# Binder substitutions against the ribonuclease P protein component

The target is the ribonuclease P protein component from a Gammaproteobacteria bacterium.

Target sequence: MTQAEATFGIATAQADARYPRVHRLLKPAEFRYVFDSAVRSGDRAFTLLVRSTDQGYPRLGMAIARKKTRTAVGRNRIKRLIRESFRQRRGDLPSIDIVVLLRDGAVHQDNVALRSELDSHWARLIKRFSGL

Starting binder sequence: EEEEEEEEELKEEVKNILEAIGYMLEIAESQIDDLEDAGNKDAKKELKRVKKLKKKYKKAKKYPDNVEVQYKKAESLFLQMASLIQKIYKLAQ

Predicted starting complex, target first:
Amino acid sequence: MTQAEATFGIATAQADARYPRVHRLLKPAEFRYVFDSAVRSGDRAFTLLVRSTDQGYPRLGMAIARKKTRTAVGRNRIKRLIRESFRQRRGDLPSIDIVVLLRDGAVHQDNVALRSELDSHWARLIKRFSGL
Amino acid sequence: EEEEEEEEELKEEVKNILEAIGYMLEIAESQIDDLEDAGNKDAKKELKRVKKLKKKYKKAKKYPDNVEVQYKKAESLFLQMASLIQKIYKLAQ
């Protein structure tokens, strides 16, 4: 029996140790679950596709195309900002899968504004999916 | 009247599937960018496949058939997109 992490792991864990793999939407089948009954939450910067699940924790997937960010450096910076925002709120988020897509308006906003938009989305999702 | 309600439900289902395919195309484009960043030589071939499915998607939206034919086309496109995304994901491993 191999160690649990050998197939997927060490480089990803090293790059993002504060964002455990259990909270990541990495597989195509996982994206498909989101689309079957997605609830859409959007603004000028982000579109979030969200699905309730039974897994007991939130998971995040991102689809950030280079054409939406104008540069490769901007793309990686946006992906990092989304991951960090999710990491800080995942303890409060209910059992949902979330796919974040970037809209064209995002390139016109600084990091503080983008983070504020994401925080608003997390708050909405908590309220909508927590059953309270 | 009952058939009219079922047709409207099918139209809504088609609309939802086509919207999902649109998002899947954005995901595939992001995956292709990841392959290119990693220097994967298959990125250009897979991009051609993404572009072919994108053309089919745009045509299906612009020139809809009757709702039952459109539903079958949309479901087929959805499955092809899911398969393509899975293939690109495996290439990134």
């Amino acid at each position: 029996m191999t160690q649990a992490e050998a197939t997927f792991g060490i480089a990803t864990a090293q790059a993002d140790a504060r964002y455990p793999r259990v909270h990541r939407l990495l597989k195509p089948a996982e994206f498909r679950y989101v689309f079957d009954s997605a609830v859409r939450s959007g603004d000028r910067a982000f579109t979030l596709l969200v699905r309730s699940t039974d897994q007991g924790y939130p998971r995040l997937g991102m689809a950030i195309a280079r054409k939406k960010t104008r540069t490769a450096v901007g793309r990686n910076r946006i992906k990092r900002l989304i991951r960090e925002s999710f990491r800080q709120r995942r303890g409060d988020l209910p059992s949902i899968d979330i796919v974040v897509l970037l809209r064209d308006g995002a390139v016109h906003q600084d990091n503080v504004a983008l983070r504020s938009e994401l925080d608003s989305h997390w708050a909405r999702l908590i309220k909508r999916f927590s059953g309270l | 009247e009952e058939e009219e309600e079922e047709e409207e439900e099918l139209k809504e289902e088609v609309k939802n599937i086509l919207e999902a395919i649109g998002y899947m195309l954005e995901i595939a484009e992001s995956q292709i960018d990841d392959l290119e960043d990693a220097g994967n030589k298959d990125a250009k071939k897979e991009l051609k496949r993404v572009k072919k499915l994108k053309k089919k998607y745009k045509k299906a939206k612009k020139y809809p058939d009757n709702v039952e034919v459109q539903y079958k086309k949309a479901e087929s496109l959805f499955l092809q997109m899911a398969s393509l995304i899975q293939k690109i994901y495996k290439l990134a491993q």

All structures and binding effects described here are computed predictions, not measurements.

## Step 1: E29D, D33Q

Introducing E29D and D33Q is predicted to lower binding, so the starting binder remains the working design. In its first helix, E29 forms a salt bridge with target K67, and D33 engages both the charge and backbone of target R66. The variant cannot be placed reliably, perhaps because one acid is shortened and the other neutralized.

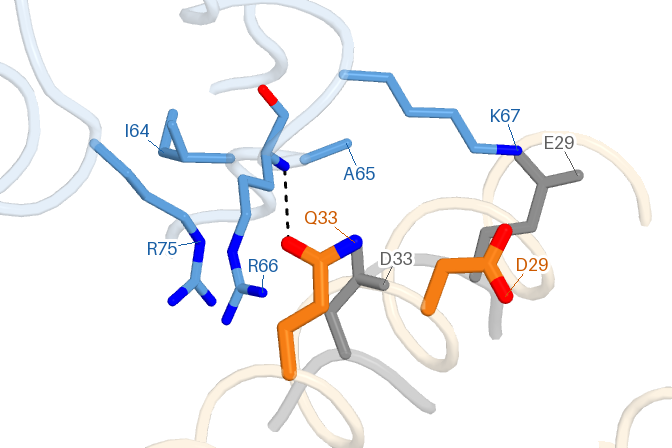
D33Q and E29D near target R66, K67 and R75, with old side chains gray, new ones orange and target residues blue. Dashes in these pictures mark polar contacts in a single prediction; the description keeps to bonds found in a majority of the models.

## Step 2: A20N, D37E, E75N, I85L

In predicted binding, A20N, D37E, E75N and I85L together have a large advantage over the working design. N20 keeps alanine's contact with target F35 and adds a hydrogen bond to target R40. E37 retains the salt bridge to target R75 but drops the one to R66. In helix 3, two previously unengaged positions join in: N75 hydrogen-bonds to target R32, and L85 rests against target F31.

Elsewhere, binder E26 gains a salt bridge to target R103. The broader interface may explain the gain, though no substitution can be credited alone. All four enter the working design.

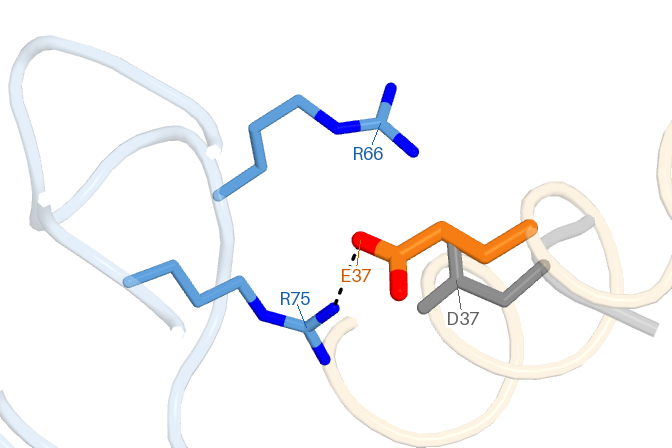
D37E beside target R66 and R75, with the old binder superimposed on the new pose.

## Step 3: F78W, L79G

F78W with L79G yields a binder predicted to grip about as firmly as the working design. In helix 3, F78 touches target F31, R32 and F35, whereas tryptophan keeps only R32. Glycine gives up a marginal contact with target P28. The binder repositions, bringing its Y23 and I27 against target F35 and F31, which may compensate. Neither substitution is kept.

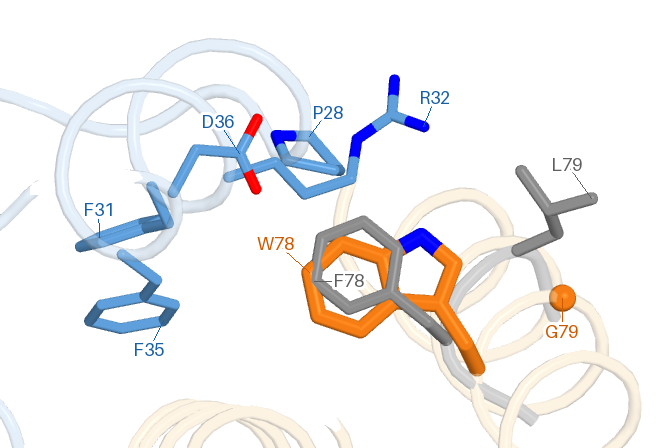
F78W and L79G with target P28, F31, R32 and F35.

## Step 4: E26K, Q93R

Introducing E26K and Q93R is expected to lower binding sharply, and both are dropped. Binder E26 lies against target L101 and pairs with R103, while the terminal Q93 only grazes target R21 and V22. No dependable pose emerges. Both substitutions put positive charge near arginines, so repulsion is a plausible cause.

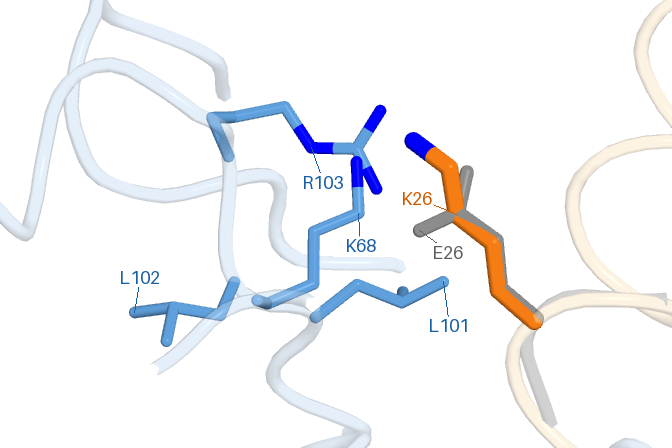
E26K near target L101 and R103, with the variant overlaid on the earlier pose.

## Step 5: K54E, L85Y

Against K54E with L85Y, the working design holds a large predicted advantage and stays. In helix 2, E54 turns a like-charge encounter with target K67 into a salt bridge, and Y85 preserves leucine's contact with target F31. However, the binder moves, its K51 approaches target K67, and its I27 leaves target I10. A favorable new pair may not offset rearrangement elsewhere.

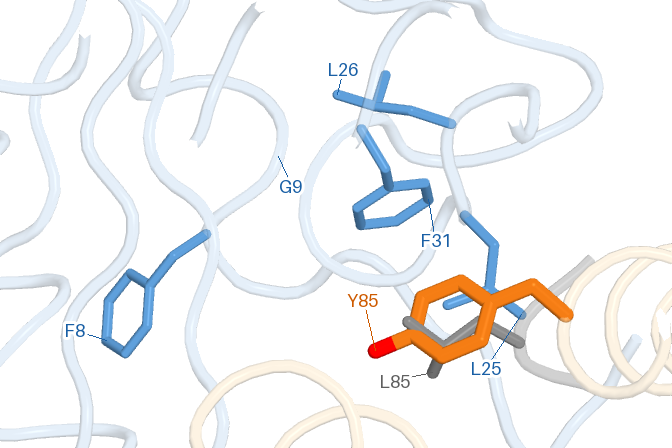
L85Y among target F8, L25, L26 and F31.

## Step 6: E29F, N75D

E29F with N75D yields a binder modelled to grip less firmly, so neither is retained. Phenylalanine merely brushes target A65 and K67, where glutamate made a salt bridge. D75 loses asparagine's hydrogen bond to target R32 despite its complementary charge, and the pose changes. Losing both polar links probably contributes.

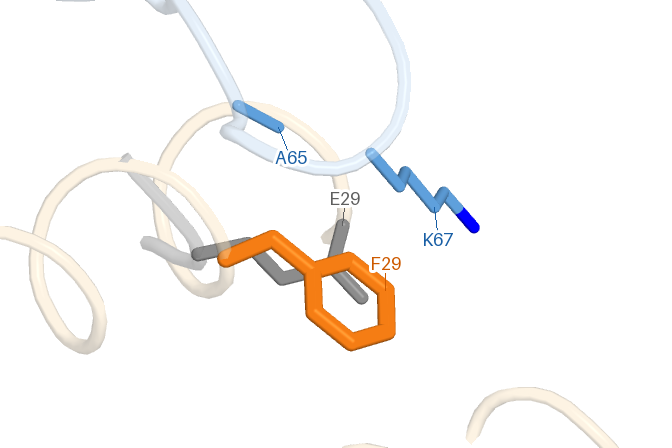
E29F beside target A65 and K67.

## Step 7: N20W, I27M, S30E, D33Y

Introducing N20W, I27M, S30E and D33Y is predicted to weaken binding greatly, and the set is discarded. These helix 1 positions normally meet target F35 and R40 (position 20), I10 and A63 (27), A63 through A65 (30), and R66 (33). The variant has no trustworthy placement. Larger side chains may crowd this closely fitted face, and tyrosine also removes an acid from beside target R66.

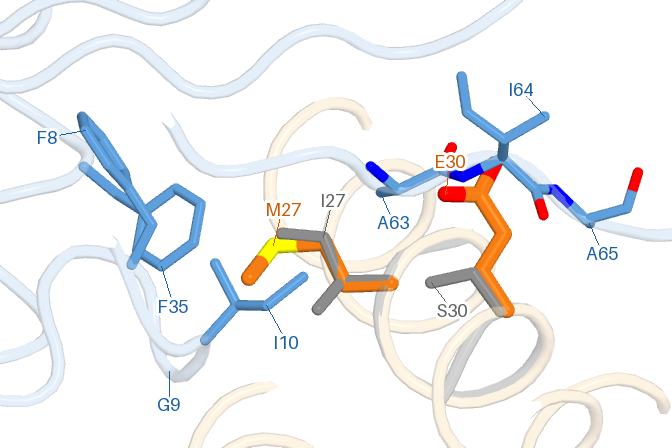
S30E and I27M near target I10, A63, I64 and A65, with the variant overlaid on the earlier pose.

## Step 8: I21V, M24K, E37D, Y89N

The computed binding comparison strongly favors the working design over I21V, M24K, E37D and Y89N, which are set aside. Position 21 stays off the interface, K24 still touches target F35, and D37 regains a salt bridge to target R66. N89 loses tyrosine's contacts with target A6, I10 and A11, only skimming P28 as the binder shifts. Lost aromatic surface and a new charge against target F35 are both possible costs.

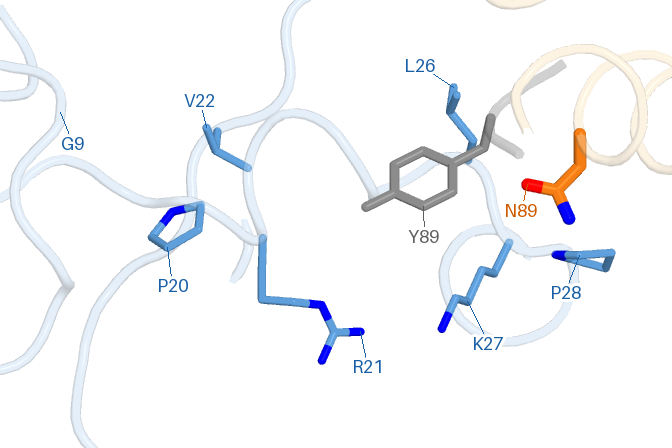
Y89N near target L26, K27 and P28.

## Step 9: E26L, S30A

E26L with S30A yields a binder expected to hold the target less firmly, and the working design stands. Leucine forfeits the salt bridge to target R103 and hardly reaches L101. A30 keeps contact with target A63 and I64, and its backbone still bonds to R75, but it loses A65. The pose moves, and the added hydrophobicity apparently fails to replace the charge pair.

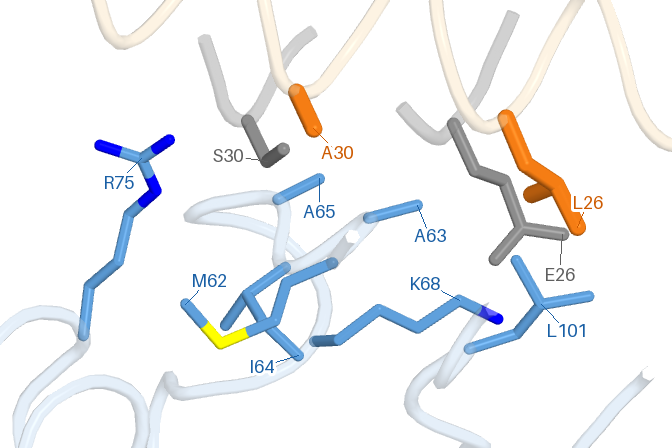
S30A and E26L near target A63, I64, R75 and L101.

## Step 10: N20S, N75L, L85I, Q86E

Introducing N20S, N75L, L85I and Q86E lowers predicted binding substantially, so none carries forward. S20 still touches target F35 but loses the hydrogen bond to R40, while L75 trades a bond to target R32 for contact with F31. I85 moves from target F31 to A13 and Y19. E86 loses glutamine's bond to the target L26 backbone, as expected for a side chain lacking a donor. Helix 3 seems to resettle less favorably.

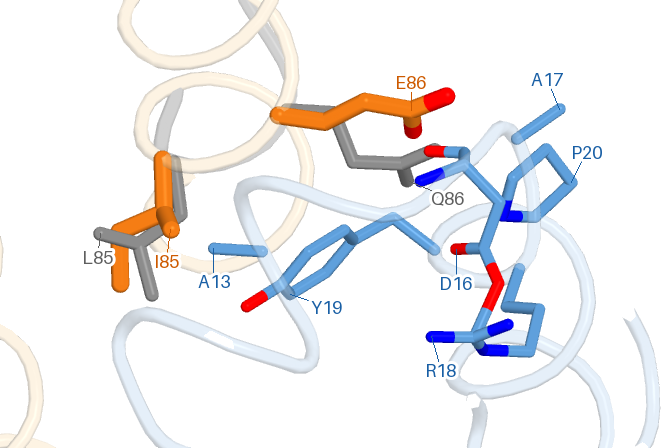
Q86E and L85I near target A13, R18 and Y19, with the old binder superimposed on the new pose.

## Step 11: D34K, N75Y

Between the D34K, N75Y variant and the working design, predicted binding heavily favors the latter, which stays. Binder D34 bridges target R75 and K79, and binder N75 bonds to target R32. The variant finds no reliable pose. Lysine facing two positive residues is a likely liability, although the bulky tyrosine may contribute.

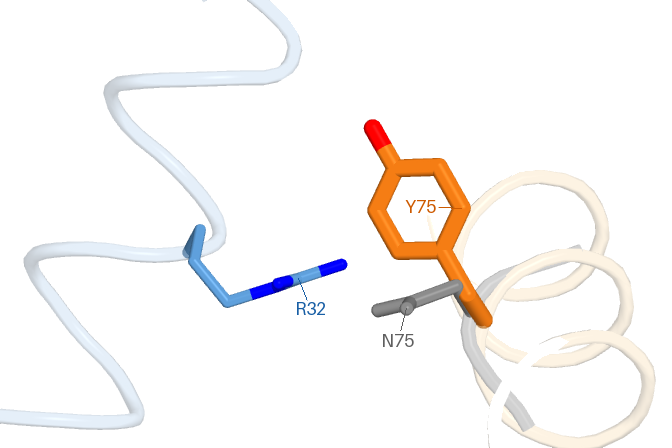
N75Y beside target R32, with the variant overlaid on the earlier pose.

## Step 12: Y23Q, D34E

Y23Q with D34E yields a binder predicted to grip far less firmly, and both are rejected. Y23 covers target R40, T47 and L49 with a ring that glutamine lacks. E34 preserves the charge that pairs with target R75 and K79 but adds length. With the variant's placement uncertain, lost packing and altered reach cannot be separated.

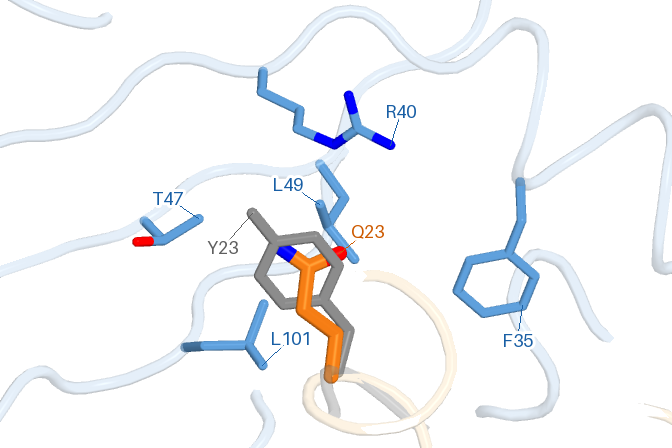
Y23Q near target R40, T47 and L49, with the variant overlaid on the earlier pose.

## Step 13: N20S, M24L, E29Q, K54Y

Introducing N20S, M24L, E29Q and K54Y is computed to reduce binding severely, so the set is dropped. Binder N20 and M24 both touch target F35, while E29 and K54 lie near target K67. No convincing pose results. Removing the positive charge at 54 apparently cannot make up for reshaping the F35 contacts and neutralizing position 29.

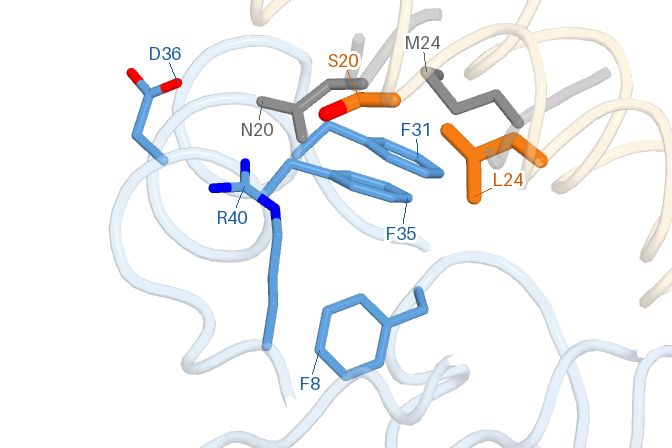
M24L and N20S near target F31, F35 and R40, with the variant overlaid on the earlier pose.

## Step 14: D42E, K90E

D42E with K90E versus the working design is roughly a tie in predicted binding, and neither is adopted. Position 42, in helix 2, stays clear of the target with either acid. E90 gives up lysine's contact with target L25, and the binder shifts. Both positions appear peripheral.

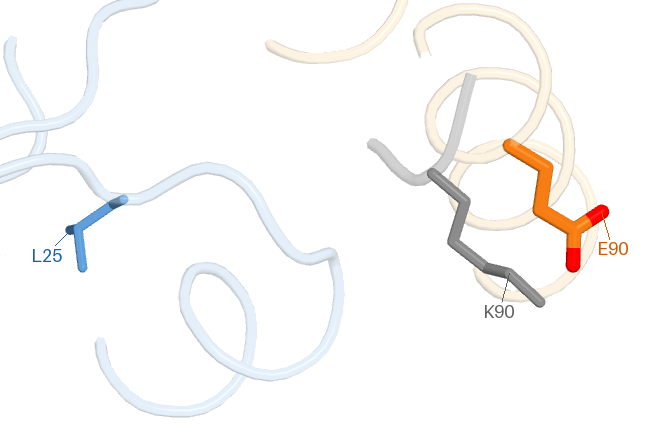
K90E beside target L25.

## Step 15: Y23F, K54E, L85H, Q93W

Y23F, K54E, L85H and Q93W yield a binder with a weaker predicted grip, so the working design is unchanged. F23 preserves contact with target R40, T47 and L49, and E54 again pairs with target K67. H85 adds target I10 to its F31 contact, while W93 reaches target H23. These local contacts do not explain the decline, although binder Q31 and Y89 lose contacts near the target's N-terminus.

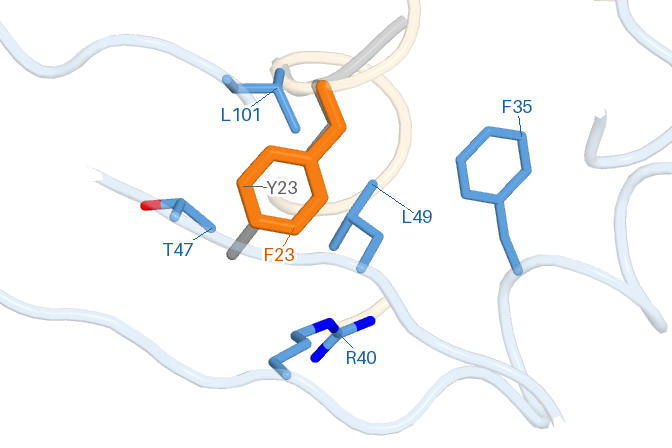
Y23F among target F35, R40, T47 and L49.

## Step 16: S30I, Y89F

Introducing S30I and Y89F is expected to lower binding markedly, and neither is kept. I30 still meets target A63 through A65, but its backbone no longer bonds to target R75. F89 leaves target A6, I10 and A11 for L25. The branched side chain may hold helix 1 away from its polar partner, though the lost tyrosine hydroxyl could also matter.

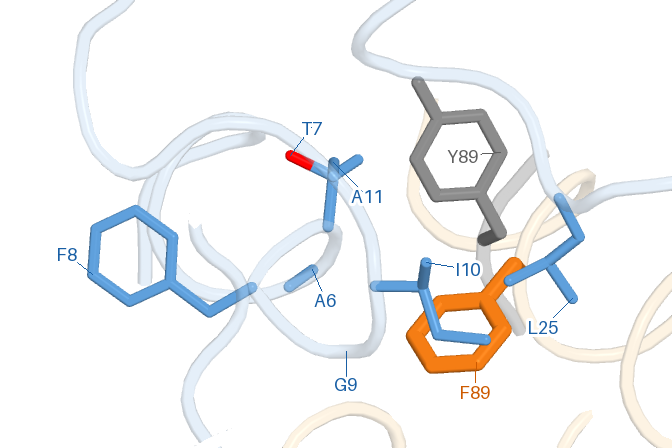
Y89F near target A6, I10, A11 and L25.

## Step 17: F78L, A82Q

F78L with A82Q has the advantage over the working design in predicted binding. L78 retains only target R32 from phenylalanine's three partners, and Q82 exchanges alanine's contact with target F31 for light touches on P28, A29 and R32. As the binder resettles, its Y23 meets target F35 and bonds to R40, and its I27 reaches target F31. Those same gains appear in steps 3 and 6 without benefit, so they do not fully explain the result. Both substitutions enter the working design.

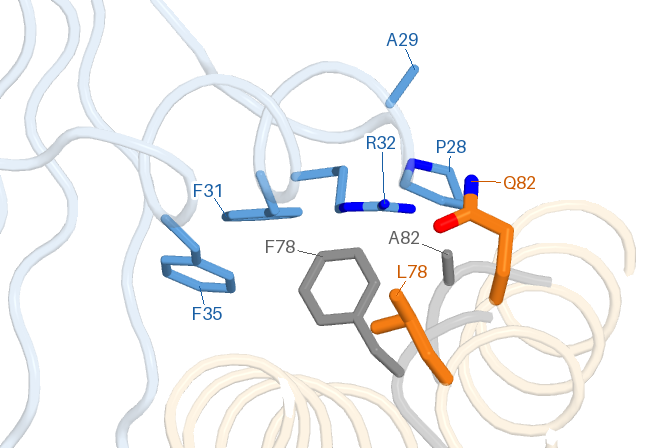
F78L and A82Q near target P28, F31, R32 and F35.

## Step 18: S30G, D34F, E37W, Q82H

S30G, D34F, E37W and Q82H yield a binder modelled to grip much less firmly, and all are discarded. S30 now bonds to the target I64 backbone and to R75, while binder D34 and E37 together pair with target R66, R75 and K79. Q82 makes only glancing contact. The variant has no credible pose, probably because glycine and two aromatics dismantle this polar network.

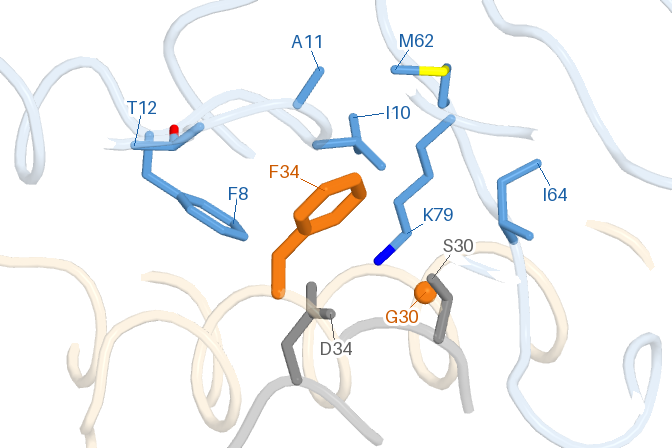
D34F and S30G near target M62, I64 and K79.

## Step 19: N16F, K90I

Introducing N16F and K90I is predicted to leave binding essentially intact, and neither is adopted. F16 gains a contact with target D36, but a nonpolar ring probably gets little from a carboxylate. Position 90 stays off the target before and after.

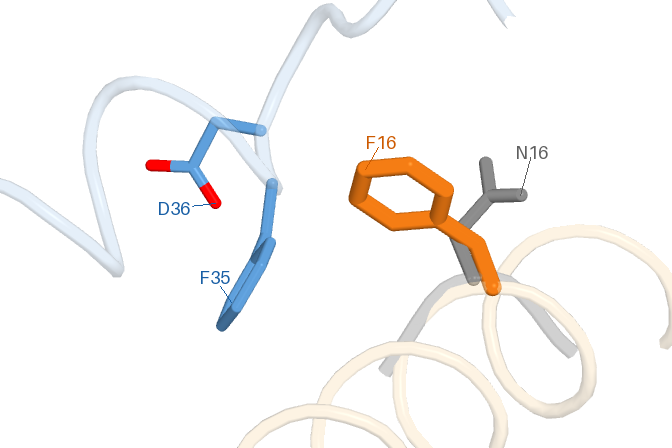
N16F beside target F35 and D36.

## What the predictions favor

The best design is the one from step 17, carrying A20N, D37E, E75N, F78L, A82Q and I85L. It has a confidently modelled interface and far better predicted binding than the start.

Final binder sequence: EEEEEEEEELKEEVKNILENIGYMLEIAESQIDDLEEAGNKDAKKELKRVKKLKKKYKKAKKYPDNVEVQYKKANSLLLQMQSLLQKIYKLAQ

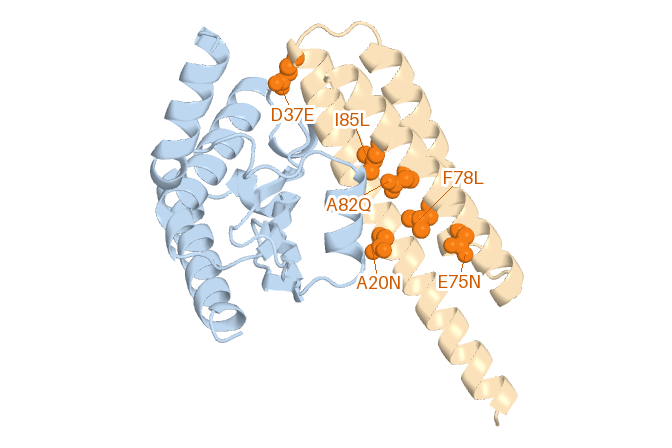
The final complex, with the target pale blue, the binder pale orange and side chains that differ from the start as orange spheres.

Every step combines substitutions, so individual preferences are inferences. The predictions favor an acidic face on binder helix 1: E19 pairs with target R40, E26 with R103, E29 with K67, D34 with R75 and K79, E36 with R66, and E37 with R66 and R75. Binder D33 bonds to the target R66 backbone. Among these acids, position 30 appears to need a small polar side chain, with serine bonding to target I64 and R75.

On the same helix, the models favor aromatic Y23 and hydrophobic M24 and I27, which together cover target F31, F35, L49, A63 and L101. Binder N20 adds a hydrogen bond to target D36. In helix 3, they favor leucine at 78 against target R32, with L85, Q86 and Y89 gathered around target P28.

The predictions argue against reversing, removing or resizing the acids at binder positions 26, 29, 33 and 34, putting bulk at 30, or replacing either Y23 or Y89. Binder positions 16, 42 and 90 look more tolerant.